# Side-chain changes in an antibody Fv designed against Ligilactobacillus thioredoxin

The target was thioredoxin from Ligilactobacillus: MVKRLTDDNFKKETSNGFSLVAFIAPWCPPCKRQAPVIDELDSEVGKLITVGRLDTDENPETSKEFSIMTIPTMMLLKDGKKVKQLTGFHNKEELIGMVGKYMTSKKHLFRKEFSND

The starting Fv, with its heavy and light chains each numbered sequentially: VH: EVQLVESGGGLVQPGGSLRLSCAASGFTFSDEFMNWVRQAPGKGLEWVGEIDLKSFGGTTHYAESVKGRFTISRDDSKNSLYLQMNSLKTEDTAVYYCARYDNEQDPSGKWTNGFDPWGQGTTVTVSS VL: DIVMTQTPLSLSVTPGQPASISCKSSQSLVFRFGLTHLNWVLQKPGQSPQRLIYEASNRASGVPDRFSGSGSGTDFTLKISRVEAEDVGVYYCMQLGRPRTFGQGTKLEIK

Here is the predicted structure of the unmutated complex.
Amino acid sequence: MVKRLTDDNFKKETSNGFSLVAFIAPWCPPCKRQAPVIDELDSEVGKLITVGRLDTDENPETSKEFSIMTIPTMMLLKDGKKVKQLTGFHNKEELIGMVGKYMTSKKHLFRKEFSND
Amino acid sequence: EVQLVESGGGLVQPGGSLRLSCAASGFTFSDEFMNWVRQAPGKGLEWVGEIDLKSFGGTTHYAESVKGRFTISRDDSKNSLYLQMNSLKTEDTAVYYCARYDNEQDPSGKWTNGFDPWGQGTTVTVSS
Amino acid sequence: DIVMTQTPLSLSVTPGQPASISCKSSQSLVFRFGLTHLNWVLQKPGQSPQRLIYEASNRASGVPDRFSGSGSGTDFTLKISRVEAEDVGVYYCMQLGRPRTFGQGTKLEIK
């Protein structure tokens, strides 16, 4: 289930591993299109990463912290730090592709082990 | 045709309960944010509350005057919006409207944000 | 809560004459991303409310071009360039923040 992220729980819920966060608002028409795509994404990858949504009107502190200037914004975090963001509507295949690029575990493990130890 | 039809109004004593319904047709109800607005006799419009899409968490928000007494819910399979009103007061006497929150892009790319359509209303009278 | 204050509360106009209604908000209505969530709503006698203007200045579908909205921040105006008999009713400004709030209404009557 997609997590409801707030100013109070954002750090806790995103501090470990990968998180994909949708910054949205109800009054935003492209956000209305984006939200069901996030639900579908969660059903496919939600056991591997945290998938969450954050209402930018109700959660100004987190929105300010990440300098959210337009919505929808999809943000990938690793261990609580921004890795990538996409603005505007993106379909499920685009979002899965982005997540997979950063989460290829065999490639990441292989490169990490060889990069210097 | 896009329509909203409220029902379930009537006469109730203070402290009583009543459940209003709003039947939607002519649009994909599950894609729309929904609101309740009321109008006391001879008075202006007062927003009562809203319910978000399931994909936005199905969150409800209420005016302070009804918080803790009223509950908004929806059944997307029946294209229906509900208002459960408990602990009714004489001040709750009003015509109750449901309204769709229209948030589309117009042809120029601007956002149309606002209530469209509104239902025809159902009357609730709370008196002893 | 954002308080919306309309003036005048009642207006009596000779047909063919202009009318102007002011709406002032207790806080700026410029929301994130440069949007203004200000609507004008008309309730004709015996009818449900209907949207006239969205985002302060854009006419809803089917609204005659004699209606115009203007303003920003805290000060907003609805103008009717030439009032017709069908324009009778109560006009409300409305802001779409949470909680959503309406002005008190302005009753427009024909002389």

All structures and binding effects described here were predicted by computation, and none was measured.

## Heavy N103D

In the heavy N103D variant, predicted binding to the target was weaker than in the starting design, which served as the first reference. The change replaced a neutral amide in CDR-H3 with a negatively charged carboxylate of nearly the same shape. Neither design could be placed reliably on the target, so the loss could not be traced to any contact. Asparagine was retained.

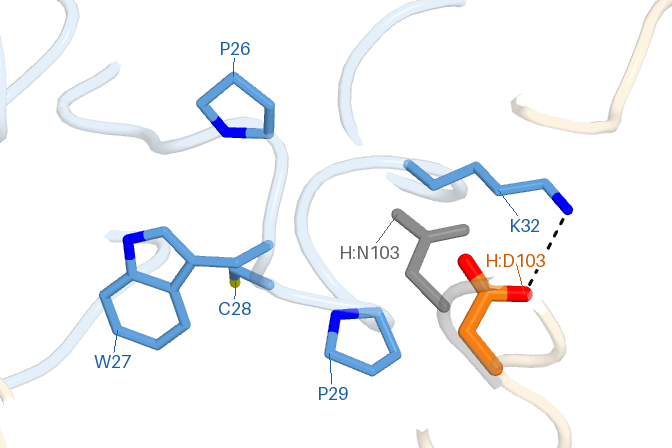
Heavy N103D, with the old side chain in gray, the new one in orange, and target Pro26, Trp27, Pro29 and Lys32 in blue. Each close-up shows one of several predicted models, with close polar atoms joined by dashes; the discussion ignores those that don't recur across predictions.

## Heavy N103E and light F33L

Once heavy N103E and light F33L were introduced, the modelled interaction weakened. This variant put a longer acid at the same CDR-H3 position and exchanged an aromatic ring in CDR-L1 for a smaller, branched side chain. Its binding geometry was also uncertain, and the two effects could not be separated. Both changes were dropped.

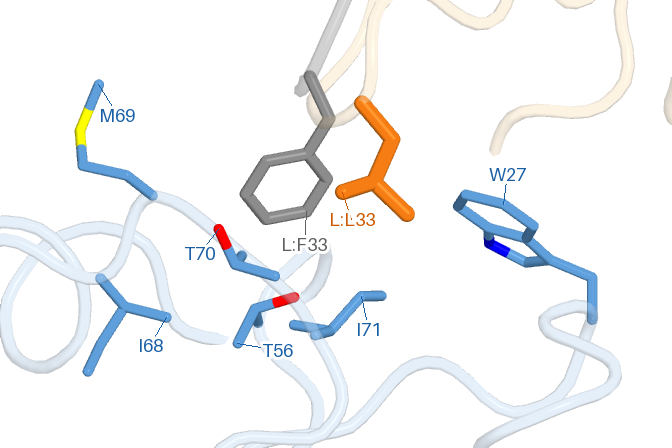
Light F33L, shown with target Trp27, Thr56, Ile68, Met69, Thr70 and Ile71.

## Heavy F56I and light F33M

The computed outcome for heavy F56I with light F33M, set against the reference, was a loss. Both positions, in CDR-H2 and CDR-L1 respectively, stayed hydrophobic but gave up a flat ring. Hydrophobicity alone may have been insufficient at one or both, although there was no trustworthy model of the complex to support that reading. The starting design remained the reference.

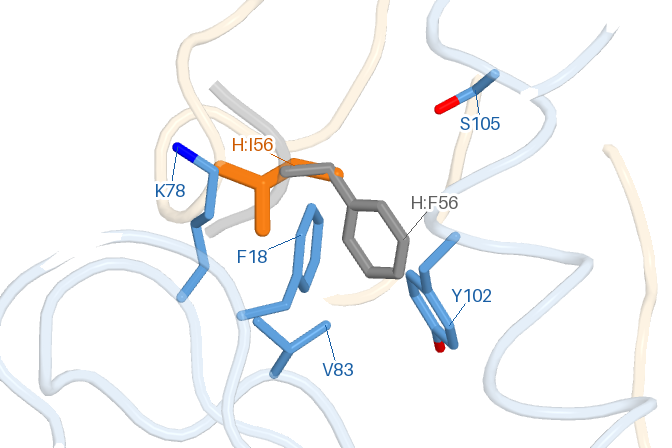
Heavy F56I, with the old binder laid onto the new pose, beside target Phe18, Lys78, Val83, Tyr102 and Ser105.

## Heavy D31Q

The heavy D31Q variant was predicted to engage the target more strongly than the reference did. The Fv now took up a well-defined position, in which heavy Gln31 of CDR-H1 only grazed target Lys32. So marginal a contact did not explain the gain, particularly as an aspartate would ordinarily suit a neighbouring lysine. This variant became the reference.

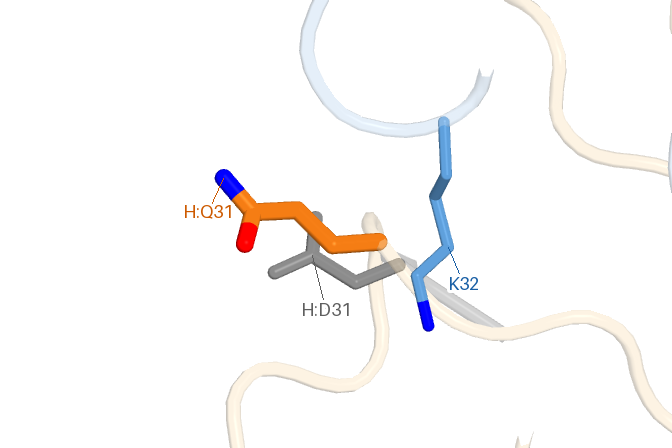
Heavy D31Q, shown with target Lys32.

## Heavy S55R

In the heavy S55R variant, the computed association was weaker than in the reference. Heavy Ser55, in CDR-H2, had rested against Ala35 and Pro36 of a target helix. It had also formed a hydrogen bond to target Asp39 and a backbone hydrogen bond to target Arg53.

With arginine, the Fv no longer had a dependable placement. Although arginine could in principle pair with target Asp39, it was probably too long for this site, and its charge may have been unwelcome near target Arg53. Serine stayed.

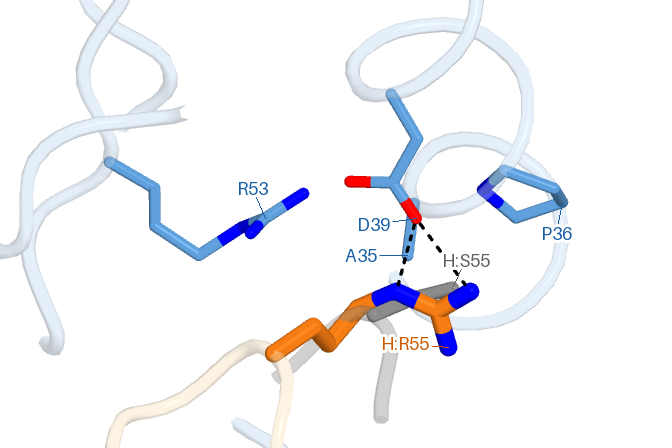
Heavy S55R among target Ala35, Pro36, Asp39 and Arg53.

## Heavy N103W

Once heavy N103W was introduced, the predicted interaction weakened sharply. In the reference, heavy Asn103 hydrogen-bonded to the backbone of target Pro26 and lay against target Lys32, engaging it through both side-chain and backbone hydrogen bonds.

The tryptophan variant could not be positioned with confidence and was discarded. A bulky indole presumably could not fit this compact polar arrangement. The earlier loss with aspartate suggested that size was only part of the requirement, since a carboxylate cannot donate a hydrogen bond to a backbone carbonyl as an amide can.

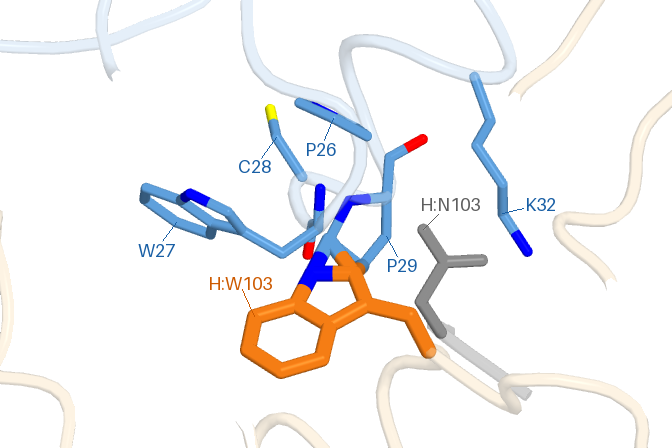
Heavy N103W, shown with target Pro26, Trp27, Cys28, Pro29 and Lys32.

## Heavy D52E

For heavy D52E, the predicted binding outcome relative to the reference was a gain. Heavy Asp52, in CDR-H2, had made only glancing contact with target Pro26. Glutamate, longer by one methylene, brought its negative charge close to target Asp55 and Glu58. Such an approach is normally repulsive, so the contacts did not account for the improvement. The change joined heavy D31Q in the reference.

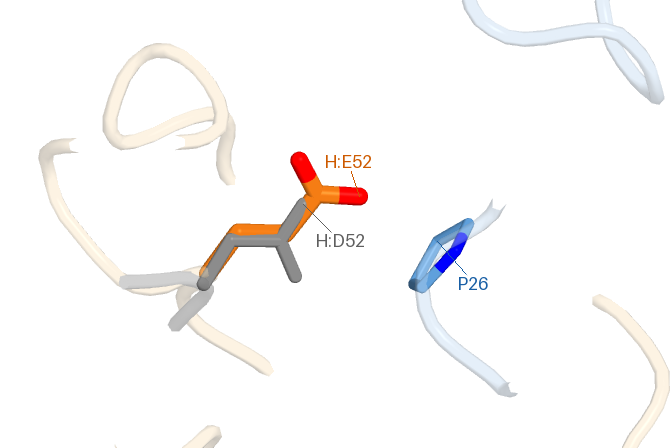
Heavy D52E beside target Pro26.

## Light R98W

The light R98W variant was computed to engage the target far less strongly than the reference did. Light Arg98, in CDR-L3, had formed a salt bridge with target Glu58. Tryptophan offered bulk without charge, and no credible binding arrangement remained. The likeliest inference was that this acidic part of the target needed a positive partner, perhaps all the more with heavy Glu52 nearby. Arginine was kept.

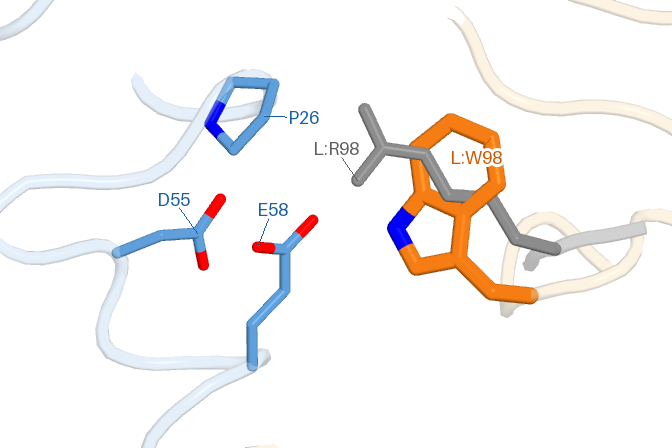
Light R98W, shown with target Pro26, Asp55 and Glu58.

## Heavy S55M

In the heavy S55M variant, modelled binding was weaker than in the reference. Methionine preserved the contact with target Ala35 and the backbone hydrogen bond to target Arg53, but lost the interactions with target Pro36 and Asp39. Its neighbour, heavy Phe56, also came away from target Ala25 and Cys31.

Elsewhere, heavy Gln31 gained a backbone hydrogen bond to target Lys32, heavy Asn103 bonded to the backbone of target Trp27, and light Phe31 settled against that tryptophan. Heavy Glu52 no longer lay close to target Asp55. These shifts evidently did not compensate, and the change was dropped. As with arginine, a long side chain seemed to disturb the seating of CDR-H2.

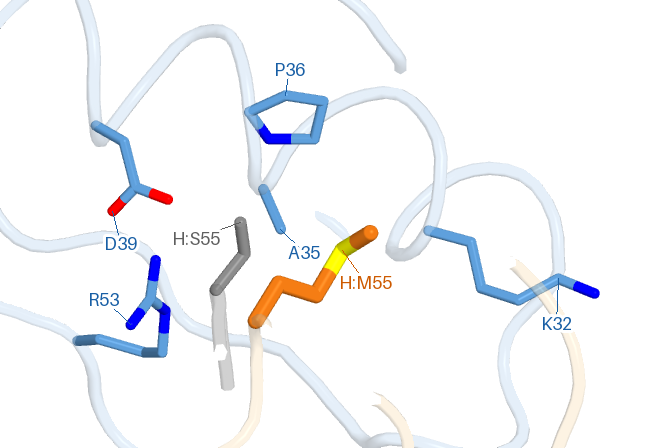
Heavy S55M among target Lys32, Ala35, Pro36, Asp39 and Arg53.

## Light F31L

Once light F31L was introduced, the predicted interaction persisted at about the same strength. Light Phe31, in CDR-L1, had merely brushed target Asp57, and leucine made no lasting contact at all. A hydrogen bond from light Arg32 to target Thr56 also disappeared. Neither the ring nor that bond appeared to contribute much, and the reference was left as it was.

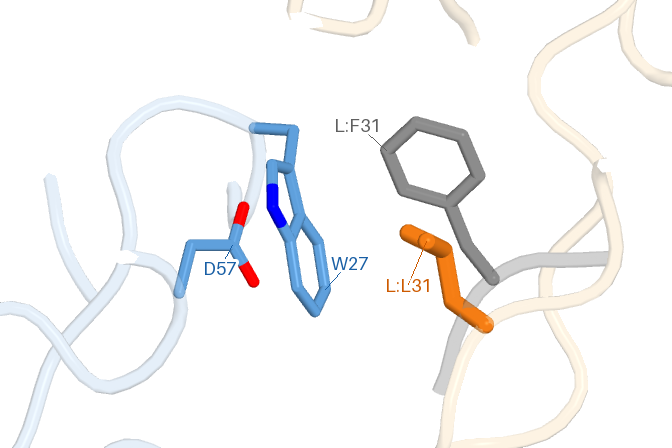
Light F31L, shown with target Trp27 and Asp57.

## Light F33S

Compared with the reference, the computed outcome for light F33S was a large loss. The ring of light Phe33 had nestled against target Trp27, Met69, Thr70 and Ile71, a largely nonpolar patch formed by loops. A small, polar serine could cover little of such a surface, and the variant's position on the target became uncertain. The ring probably served as a hydrophobic anchor, and it was retained.

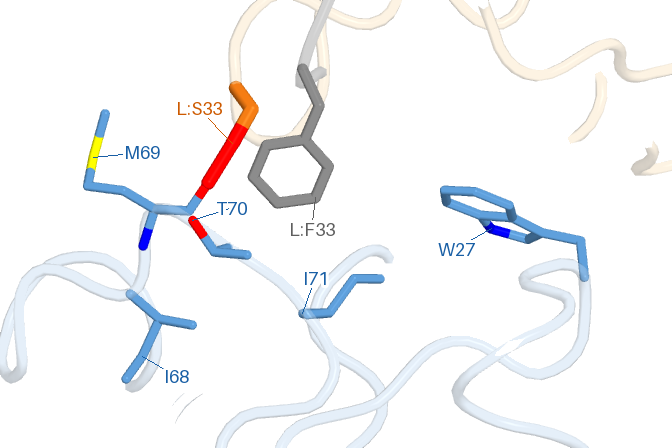
Light F33S among target Trp27, Ile68, Met69, Thr70 and Ile71.

## Heavy S55W and light H37M

The variant carrying heavy S55W and light H37M was predicted to engage the target much less strongly than the reference did. Heavy Ser55 had fitted against the target helix at Ala35 and Pro36, while light His37, in CDR-L1, had leaned on target Trp27.

No reliable complex emerged, and neither change was kept. Crowding by tryptophan would agree with the other replacements of heavy Ser55, but removal of the histidine ring may also have mattered, and the pair left their shares unresolved.

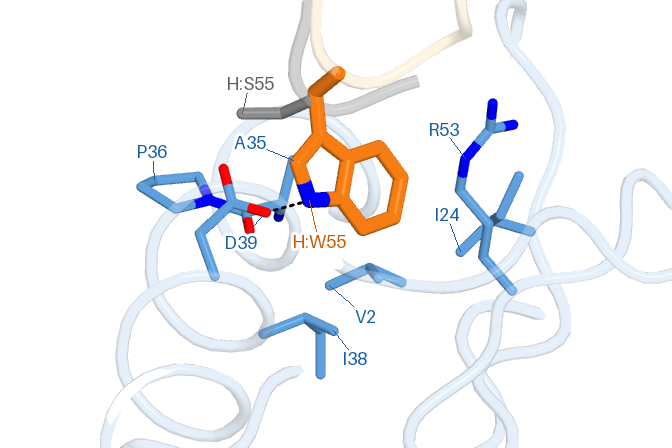
Heavy S55W, shown with target Ile24, Ala35, Pro36, Asp39 and Arg53.

## Light F31N

In the light F31N variant, predicted binding was stronger than in the reference. Where phenylalanine had skimmed target Asp57, asparagine made faint contact with target Trp27. Nearby, light Phe33 extended its packing to target Thr56. The hydrogen bonds from light Arg32 to target Thr56 and from heavy Ser55 to target Asp39 were lost, so neither seemed indispensable.

Because leucine had made little difference here, removing the ring was an insufficient explanation. A small polar residue may have let CDR-L1 seat light Phe33 more favorably. The change was carried into the reference.

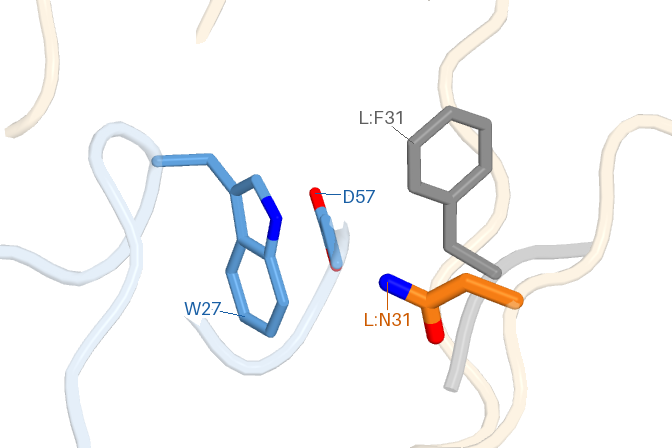
Light F31N beside target Trp27 and Asp57.

## Light L35R and light G97F

Once light L35R and light G97F were introduced, the computed interaction strengthened. Light Arg35, in CDR-L1, lay against target Trp27 as leucine had. At light position 97, in CDR-L3, neither glycine nor phenylalanine held a persistent contact with the target. Elsewhere, heavy Phe56 lost its contact with target Lys32.

Arginine can form a cation–π interaction with an indole, and replacing glycine can stiffen a loop. Either might have helped, but neither change was examined alone. Both entered the reference.

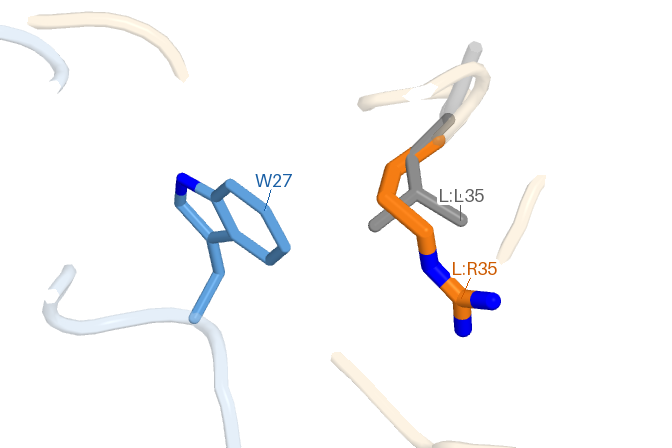
Light L35R, shown with target Trp27.

## Heavy F56N and light R98S

The predicted outcome for heavy F56N with light R98S, judged against the reference, was a large loss. Heavy Phe56 had covered a nonpolar surface made of target Ile24, Ala25, Pro26, Cys31 and Ala35. Light Arg98 had formed salt bridges with target Asp55 and Glu58.

Small, neutral polar residues were poorly equipped for either role, and the variant had no well-defined binding mode. Lost packing, lost charge pairing or both could have been responsible. Neither change was adopted.

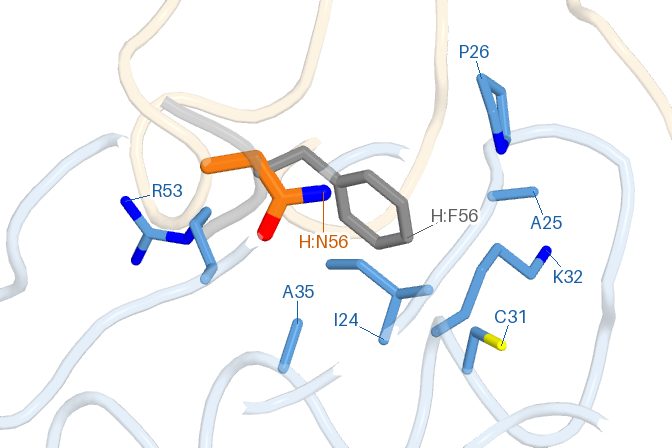
Heavy F56N, with the variant laid onto the earlier design's pose, among target Ile24, Ala25, Pro26, Cys31 and Ala35.

## Heavy D31Q and D52E with light F31N, L35R and G97F

The highest-ranked design combined heavy D31Q and D52E with light F31N, L35R and G97F. It was predicted to bind far better than the starting Fv, and its interface was modelled with confidence.

Its sequence was: VH: EVQLVESGGGLVQPGGSLRLSCAASGFTFSQEFMNWVRQAPGKGLEWVGEIELKSFGGTTHYAESVKGRFTISRDDSKNSLYLQMNSLKTEDTAVYYCARYDNEQDPSGKWTNGFDPWGQGTTVTVSS VL: DIVMTQTPLSLSVTPGQPASISCKSSQSLVNRFGRTHLNWVLQKPGQSPQRLIYEASNRASGVPDRFSGSGSGTDFTLKISRVEAEDVGVYYCMQLFRPRTFGQGTKLEIK

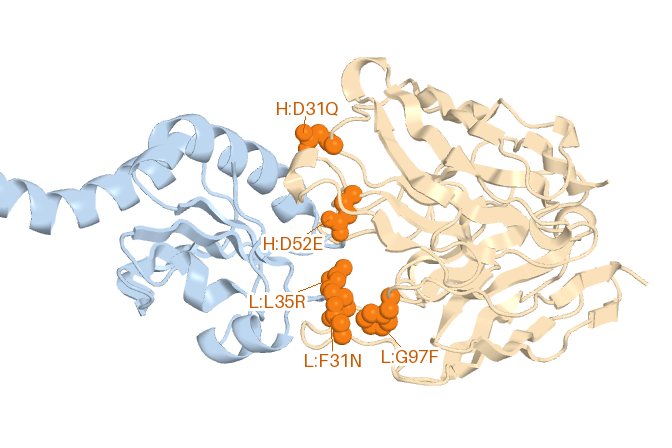
The whole final complex, with the target in pale blue, the binder in pale orange, and side chains that differ from the start as orange spheres.

## What the predictions favored

The predictions favored two aromatic anchors. Light Phe33 lay on the target's loop surface around Trp27, Ile68, Met69 and Ile71. Heavy Phe56 covered the patch around target Ile24, Pro26 and Ala35, although it was only ever changed alongside another residue. Target Trp27 was further enclosed by heavy Tyr101 and Trp111 and by light Arg35 and His37, whose individual contributions were not tested.

The preferred polar residues matched their surroundings in size and chemistry. Heavy position 103 called for a compact amide able to hydrogen-bond with target Lys32 and the backbone of target Pro26. Heavy position 55 did best with a small serine against the target helix. Light position 98 favored a positive side chain facing target Asp55 and Glu58, while heavy Glu32 and Glu104, never varied, formed salt bridges with target Lys32.

Glutamine at heavy 31, glutamate at heavy 52 and asparagine at light 31 each improved predicted binding, as did light Arg35 and Phe97 together, though the contacts explained these gains only partly or not at all. The predictions argued against bulk at heavy 55, an acid or a large ring at heavy 103, a small polar residue at light 33, and giving up the arginine at light 98.